The target was glutaredoxin from Dokdonella: MLRRTLLALALVVGTMSVAGAQPALSDIHAPKVTMYATATCGYCAKARTWFTEHDVQWEERDIEKSASAAAEWKAAGGVGTPLIVIGEAKINGFDEAKIGAELAKYAGKRS

The starting binder was a nanobody, numbered here sequentially rather than by an antibody scheme: QVQLQESGGGLVQPGGSLRLSCAASGFTLSEFSMSWVRQAPGEGREWVSSIRAFFGTTYYADSVKGRFTIARDNVKNTLYLLMDSLKSDDTAVYYCARQNGGTGILDSWGQGTQVTVSS

Predicted structure:
């Protein structure tokens, strides 16, 4: 009996960045960041760019494609999109100054 | 307007210690991921260490883990690399750089500071 063993090539799914500087999703010091959004929301597109440029990882919830996301958004006091939730803070709209200030609260003062 | 200025390089003995500084101006250092990268003569650039925007999580290349420490002082807007247990293989020009996570490119660089570890 000849059994052919196929070696599966592991696909690198992660984003390749300069010299492996990209942080892993398991950053235990980072807060959970959730953005309630729609696919066509212009300020949501700006938020995605900002989060990416500043190495902020987020979960995105589409309130038009998910009834549970829409319920969460409404319960969190959402007024349009985006609604950005950082830990317990809820920020309506894409406000860079407020988002940055909330994220800064999770900075270590000293290592 | 974005400027990075490294200092603190020099000649040290194997096993010695050195602290590099990188003064940042034109941006808030803690709002960006920051990296140290080194280049030995005739070699490509090698990533050394990074500190993550906002949260301050630190990352190290395997070759420097346990010997090097990256830190930042947000009041002075300055990045540090504390180097201990230096080896001859650590001889290089050290650069600090600001990371753009969206492109994966280090979009701003300092001029570098020479570290020489000689036996």
């Amino acid at each position: 009996m000849l059994r052919r063993t196929l070696l599966a090539l592991a696909l690198v799914v992660g984003t390749m960045s300069v010299a492996g500087a990209q942080p892993a999703l398991s950053d235990i010091h980072a807060p959970k960041v959730t953005m309630y959004a729609t696919a066509t929301c212009g300020y949501c597109a700006k938020a995605r760019t900002w989060f990416t440029e500043h190495d902020v990882q987020w979960e995105e919830r589409d309130i038009e494609k998910s009834a549970s996301a829409a319920a969460e958004w409404k319960a969190a006091g959402g007024v349009g999109t985006p609604l950005i939730v950082i830990g317990e803070a809820k920020i309506n709209g894409f406000d860079e100054a407020k988002i940055g200030a909330e994220l800064a609260k999770y900075a270590g003062k000293r290592s | 307007q974005v400027q990075l200025q490294e200092s603190g390089g020099g000649l040290v003995q194997p096993g010695g210690s050195l602290r590099l500084s990188c003064a940042a101006s034109g941006f808030t250092l803690s709002e960006f991921s920051m990296s140290w990268v080194r280049q030995a003569p005739g070699e490509g650039r090698e990533w050394v260490s990074s500190i993550r925007a906002f949260f301050g999580t630190t990352y190290y290349a395997d070759s420097v883990k346990g010997r090097f420490t990256i830190a930042r002082d947000n009041v002075k807007n300055t990045l540090y690399l504390l180097m201990d247990s230096l080896k001859s293989d650590d001889t290089a020009v050290y650069y600090c750089a600001r990371q753009n996570g969206g492109t994966g490119i280090l979009d701003s660089w300092g001029q570098g500071t020479q570290v020489t570890v000689s036996s």

The structures and binding effects described here, however plausible, were computed rather than measured.

## R52N in CDR2

R52N appeared to leave predicted affinity far lower than in the starting design, the first incumbent. The binder's Arg52 had formed a salt bridge with target Asp27 and a hydrogen bond to the backbone of target Asp55. Asparagine is short and neutral, so it probably could neither span these partners nor offset the negative charge. The variant could not be placed reliably on the target, and arginine stayed.

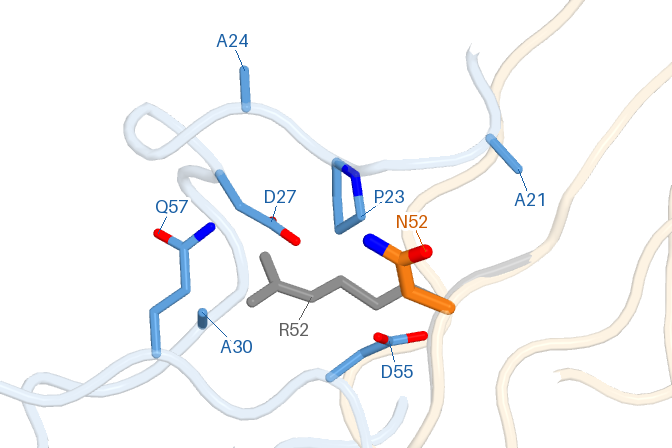
R52N laid onto the incumbent's pose, with the old side chain in gray, the new one in orange and target residues, including Asp27 and Asp55, in blue. Only one of the repeated predictions is pictured each time, with dashes for its possible hydrogen bonds; a bond that most other predictions lack is treated as absent in the text.

## F55L in CDR2

In the F55L variant, modelled binding was weaker than in the incumbent. The binder's Phe55 had rested against a largely nonpolar patch formed by target Ala30, Pro31, Leu103 and Tyr106. Leucine preserved the hydrophobic character but gave no dependable pose, suggesting that the patch called for the breadth of an aromatic ring.

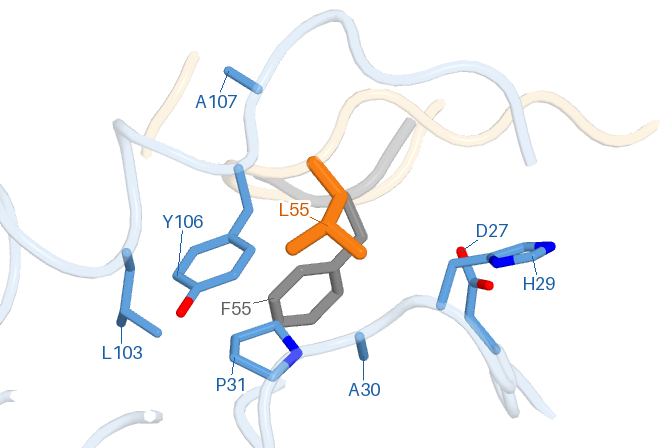
F55L beside target Ala30, Pro31, Leu103 and Tyr106.

## T57V in CDR2

Introducing T57V brought a decline in predicted binding. The binder's Thr57 had made a hydrogen bond to target Asp27. Valine has nearly the same shape, with a methyl group in place of the hydroxyl. Although the variant's pose was uncertain, this close comparison pointed to the hydroxyl as the useful feature beside the carboxylate.

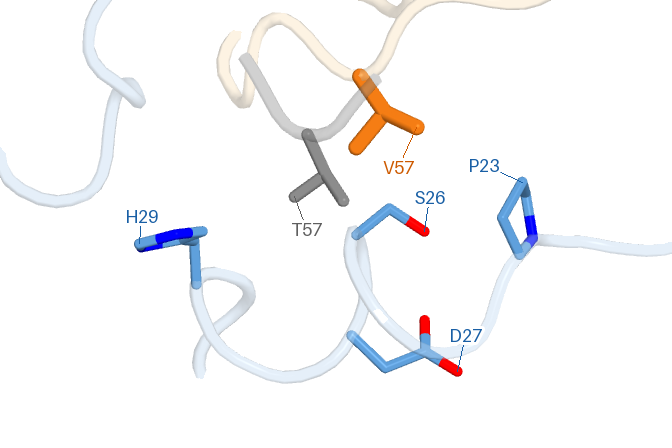
T57V near target Ser26, Asp27 and His29.

## S33H in CDR1

As a result of S33H, much of the computed affinity was lost. The binder's Ser33 had been hydrogen-bonded to target Asp55, and with histidine no convincing arrangement of the complex emerged. Imidazole can also donate a hydrogen bond, but it may have been too bulky to sit where the small serine had.

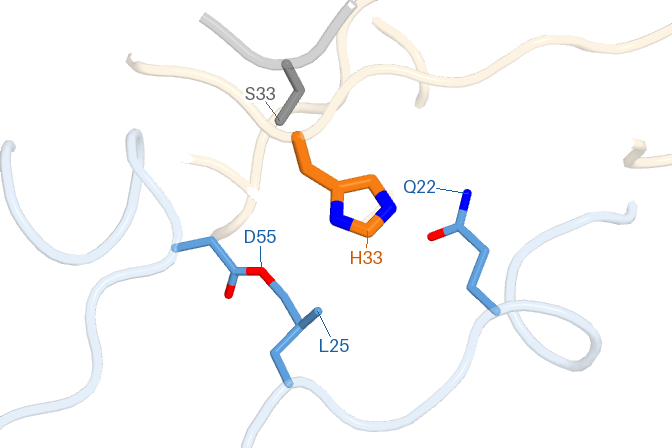
S33H with target Gln22, Leu25 and Asp55.

## T57S in CDR2

Once T57S was introduced, the nanobody was predicted to bind about as tightly as before. The pose shifted, yet Ser57 kept the hydrogen bond to target Asp27. Taken with the valine variant, this suggested that the hydroxyl mattered and threonine's methyl group was dispensable. With no clear gain on offer, the incumbent kept Thr57.

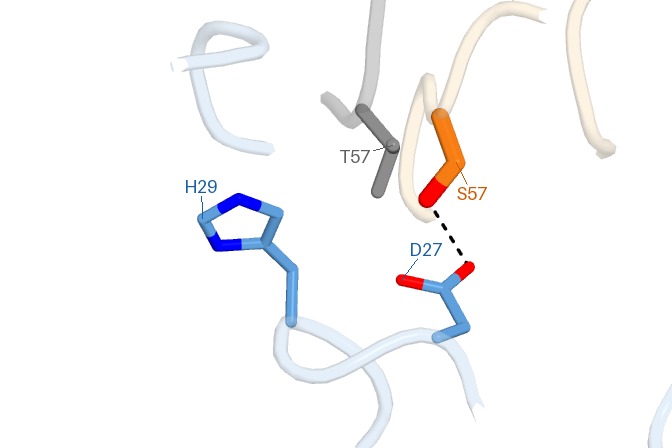
T57S beside target Asp27 and His29.

## F55S in CDR2

F55S counted as a heavy loss for predicted binding. Serine offered almost no nonpolar surface to target Ala30, Pro31, Leu103 and Tyr106, which the phenyl ring had covered, and the binding geometry was left unresolved. The penalty exceeded that of leucine, as would be expected if leucine had preserved some of the packing.

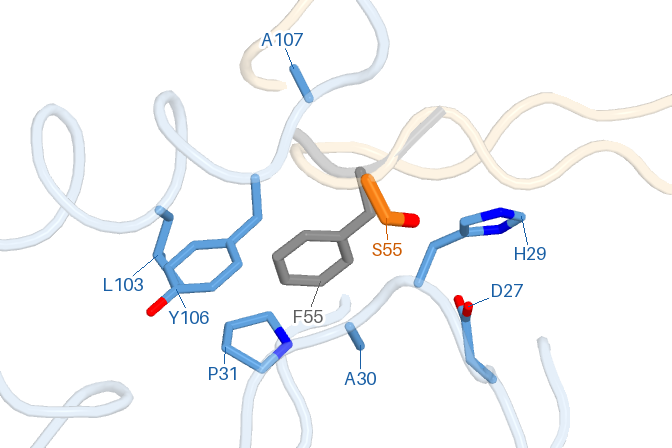
F55S laid onto the incumbent's pose, among target Ala30, Pro31, Leu103 and Tyr106.

## F54V in CDR2

F54V seemed to leave modelled affinity far lower. The binder's Phe54 had nestled among target Trp50, His54, Val56, Gly100 and Leu103, touching two helical segments at once. The valine variant had no trustworthy pose. Its short, branched side chain was presumably unable to reach across this site or replace the contacts between rings.

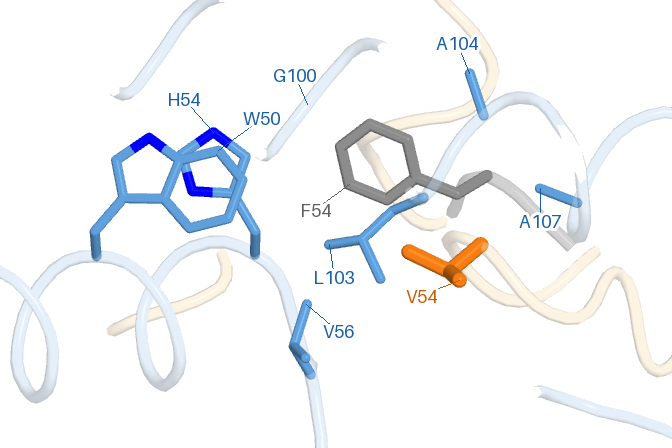
F54V among target Trp50, His54, Val56, Gly100 and Leu103.

## G102H in CDR3

In the G102H variant, the predicted association was weaker than in the incumbent. The binder's Gly102 had shared a hydrogen bond with target Thr52, backbone to backbone. Glycine permits close approaches and backbone angles that other residues resist, and histidine may have interfered with either. The modelled complex was too uncertain to tell which.

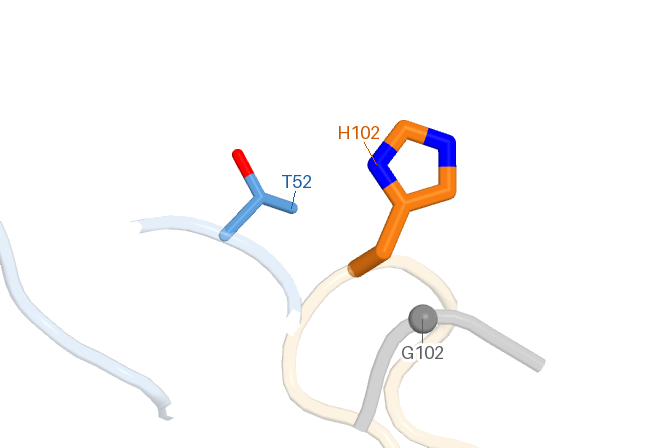
G102H next to target Thr52.

## G102Y in CDR3

Introducing G102Y produced a steep decline in computed binding. A still larger ring now occupied the position where the binder's backbone had met target Thr52, and again no reliable pose was found. That tyrosine fared worse than histidine was consistent with a penalty for bulk at this point in the loop.

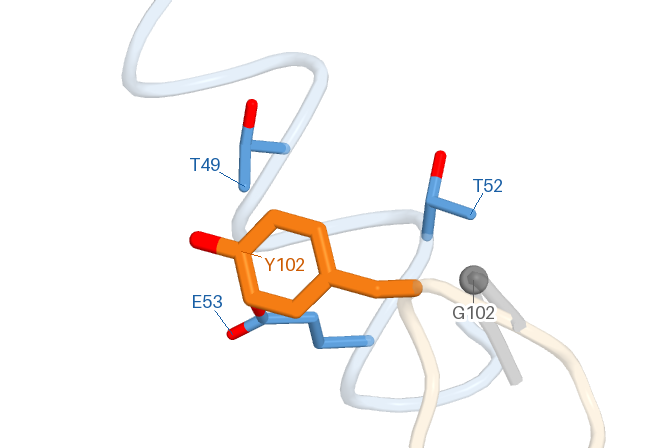
G102Y laid onto the incumbent's pose, near target Thr49, Thr52 and Glu53.

## L106Y in CDR3

As a result of L106Y, a great deal of predicted affinity was gained. The binder's Leu106 had made no lasting contact with the target, whereas tyrosine lay against target Val18 and formed a hydrogen bond with target Gln22. A long ring tipped with a hydroxyl seemed well suited to this pair of nonpolar and polar partners.

The pose also shifted. Binder Ser33 gained packing against target Asp55, while in the binder's framework Val37 met target Val18 and Arg45 formed a backbone-to-backbone hydrogen bond with target Ala19. The bond between binder Gly102 and target Thr52 disappeared, so it was evidently not essential in this arrangement. The variant became the incumbent.

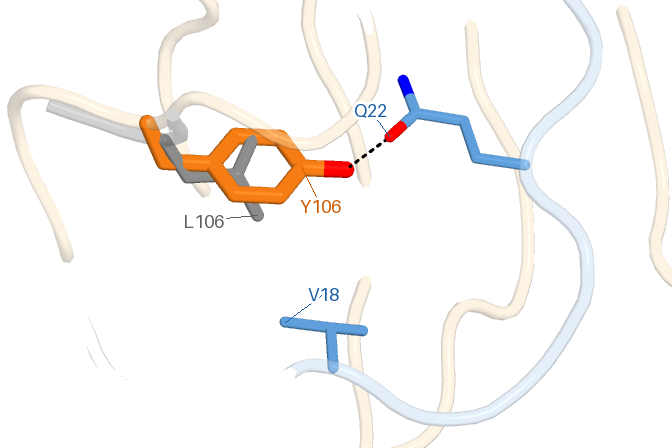
L106Y with target Val18 and Gln22, the previous binder laid onto the new pose.

## F55Y in CDR2

Once F55Y was introduced, the nanobody became a tighter binder in the predictions. Like phenylalanine in the incumbent, Tyr55 touched target Ala30, Pro31, Leu103 and Tyr106, and its backbone was hydrogen-bonded to that of target Gly108. The aromatic packing was thus preserved, but the unchanged contacts did not explain the gain. F55Y was carried forward alongside L106Y.

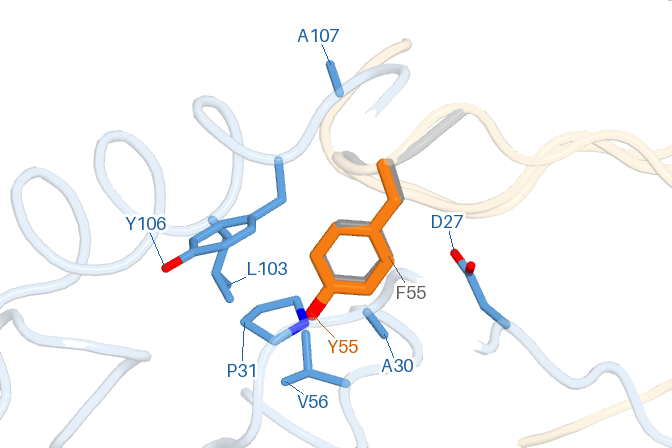
F55Y against target Ala30, Pro31, Leu103 and Tyr106.

## Y55K in CDR2

Y55K amounted to a severe setback for predicted binding. The ring that had covered target Ala30, Pro31, Leu103 and Tyr106 gave way to a flexible, charged chain, and the binder no longer settled into a credible pose. Lysine probably packed less well and would have been costly to bury in so nonpolar a patch.

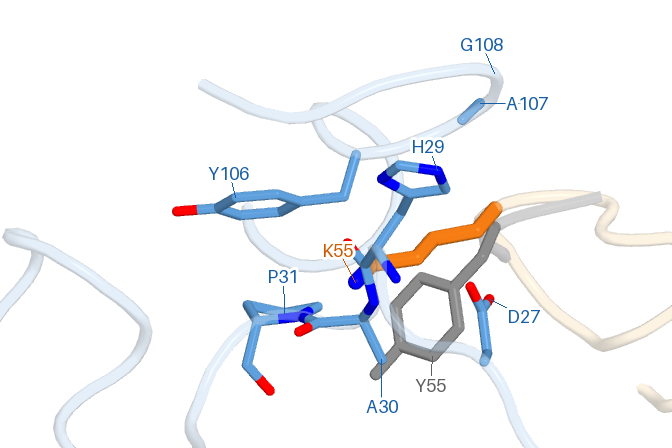
Y55K laid onto the incumbent's pose, near target Ala30, Pro31, Tyr106 and Gly108.

## T103S in CDR3

T103S appeared to leave computed affinity about where it was. The binder's Thr103 had leaned on target Gln22, and serine kept that contact while adding a hydrogen bond to the same residue's backbone. A backbone-to-backbone bond also formed between binder Trp47 and target Ala19. These additions brought no clear benefit, perhaps because they only replaced bonds to water, and Thr103 was retained.

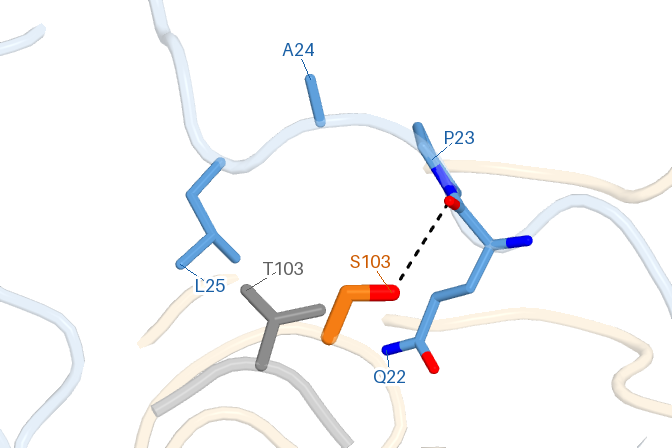
T103S alongside target Gln22, Pro23, Ala24 and Leu25.

## G104Y in CDR3

In the G104Y variant, modelled binding was far weaker than in the incumbent. The backbone of binder Gly104 had made a hydrogen bond to target Gln22. Tyrosine packed against that residue instead, and binder Trp47 gained a backbone-to-backbone bond with target Ala19. This exchange hardly accounted for so large a loss, and strain in the loop on replacing glycine was a possible cause.

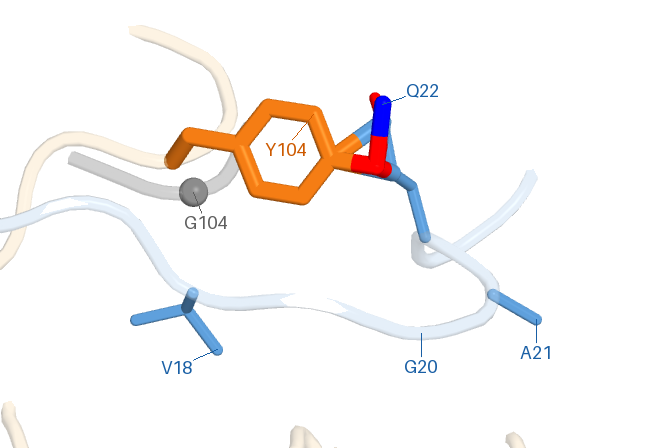
G104Y near target Val18, Gly20, Ala21 and Gln22, with the previous binder laid onto the new pose.

## Y55V in CDR2

Introducing Y55V led to a sharp fall in predicted binding. Valine touched only target Tyr106, giving up the contacts with target Ala30, Pro31 and Leu103 and the backbone bond to target Gly108. Binder Arg52 also lost its packing against target Asp55. As with leucine, hydrophobicity seemed insufficient without the reach of a ring.

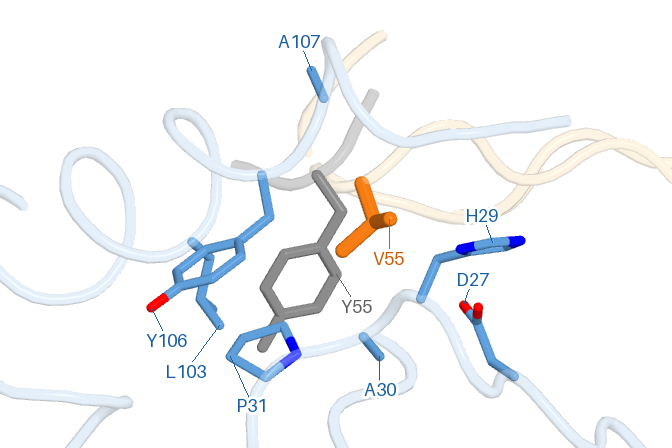
Y55V with target Ala30, Pro31, Leu103 and Tyr106.

## Y59V in CDR2

As a result of Y59V, predicted affinity was neither clearly gained nor lost. In the incumbent, Tyr59 lay against target Leu25 and Ser26 and was hydrogen-bonded to the latter's backbone. Valine gave up that bond and contacted target Pro23 and Leu25. The new nonpolar packing may have compensated, or the position may have contributed little. Tyr59 stayed.

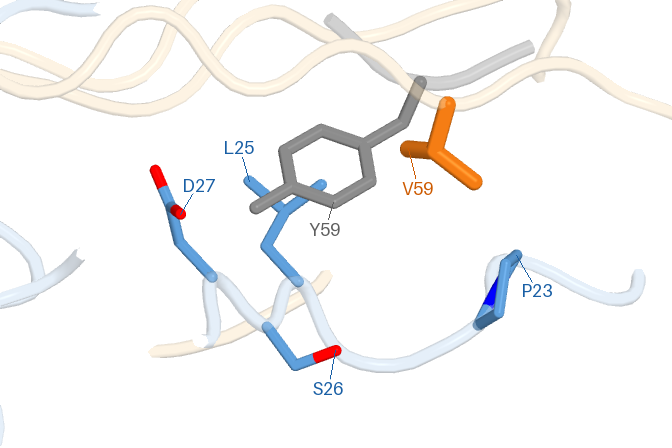
Y59V beside target Pro23, Leu25 and Ser26.

## N100R in CDR3

Once N100R was introduced, the nanobody was predicted to bind more tightly. The binder's Asn100 had simply rested against target Glu53. Arginine kept that contact and added a salt bridge, the likely source of the gain. Binder Gly104 lost its backbone bond to target Gln22, which suggested that the G104Y penalty had involved more than that bond. This variant became the incumbent.

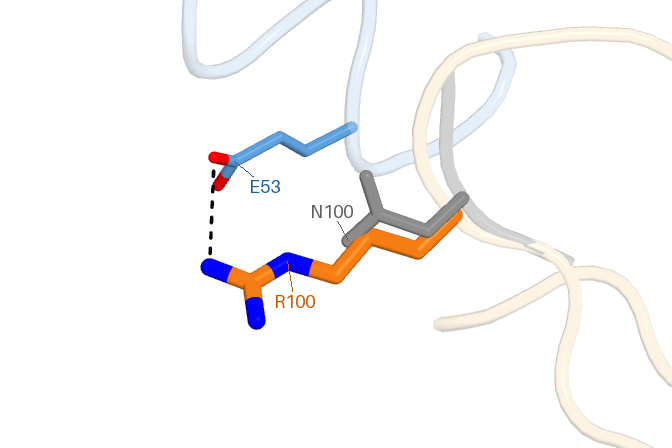
N100R next to target Glu53.

## The final design and the target's preferences

The best design combined F55Y+N100R+L106Y and was predicted, with a confidently modelled interface, to bind far better than the start.

Its sequence was: QVQLQESGGGLVQPGGSLRLSCAASGFTLSEFSMSWVRQAPGEGREWVSSIRAFYGTTYYADSVKGRFTIARDNVKNTLYLLMDSLKSDDTAVYYCARQRGGTGIYDSWGQGTQVTVSS

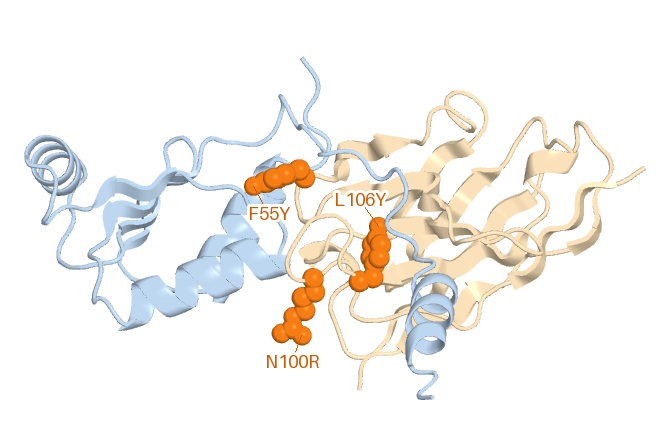
The final complex, with the target in pale blue, the binder in pale orange and the side chains of F55Y+N100R+L106Y as orange spheres.

The predictions favored two adjacent aromatic rings in the binder's CDR2: Phe54 against target Trp50, Val56, Gly100 and Leu103, and Tyr55, in preference to phenylalanine, against target Ala30, Pro31, Leu103 and Tyr106. The largest gain came from the binder's own Tyr106, which engaged target Val18 and Gln22, a stretch also held by framework residues Val37, Trp47 and Trp109 of the binder.

Opposite the target's acidic residues, the predictions favored positive charges and small hydrogen-bond donors. Binder Arg52 paired with target Asp27 and Asp55, and binder Arg100 with target Glu53. Binder Ser33 offered a hydroxyl to target Asp55, as did threonine or serine at binder position 57 to target Asp27.

Binder positions 59 and 103 tolerated the smaller residues tried. The substitutions to avoid, by these predictions, were those that removed a ring at 54 or 55, the arginine at 52 or the hydroxyl at 57, and those that put a bulky ring in place of Ser33, Gly102 or Gly104.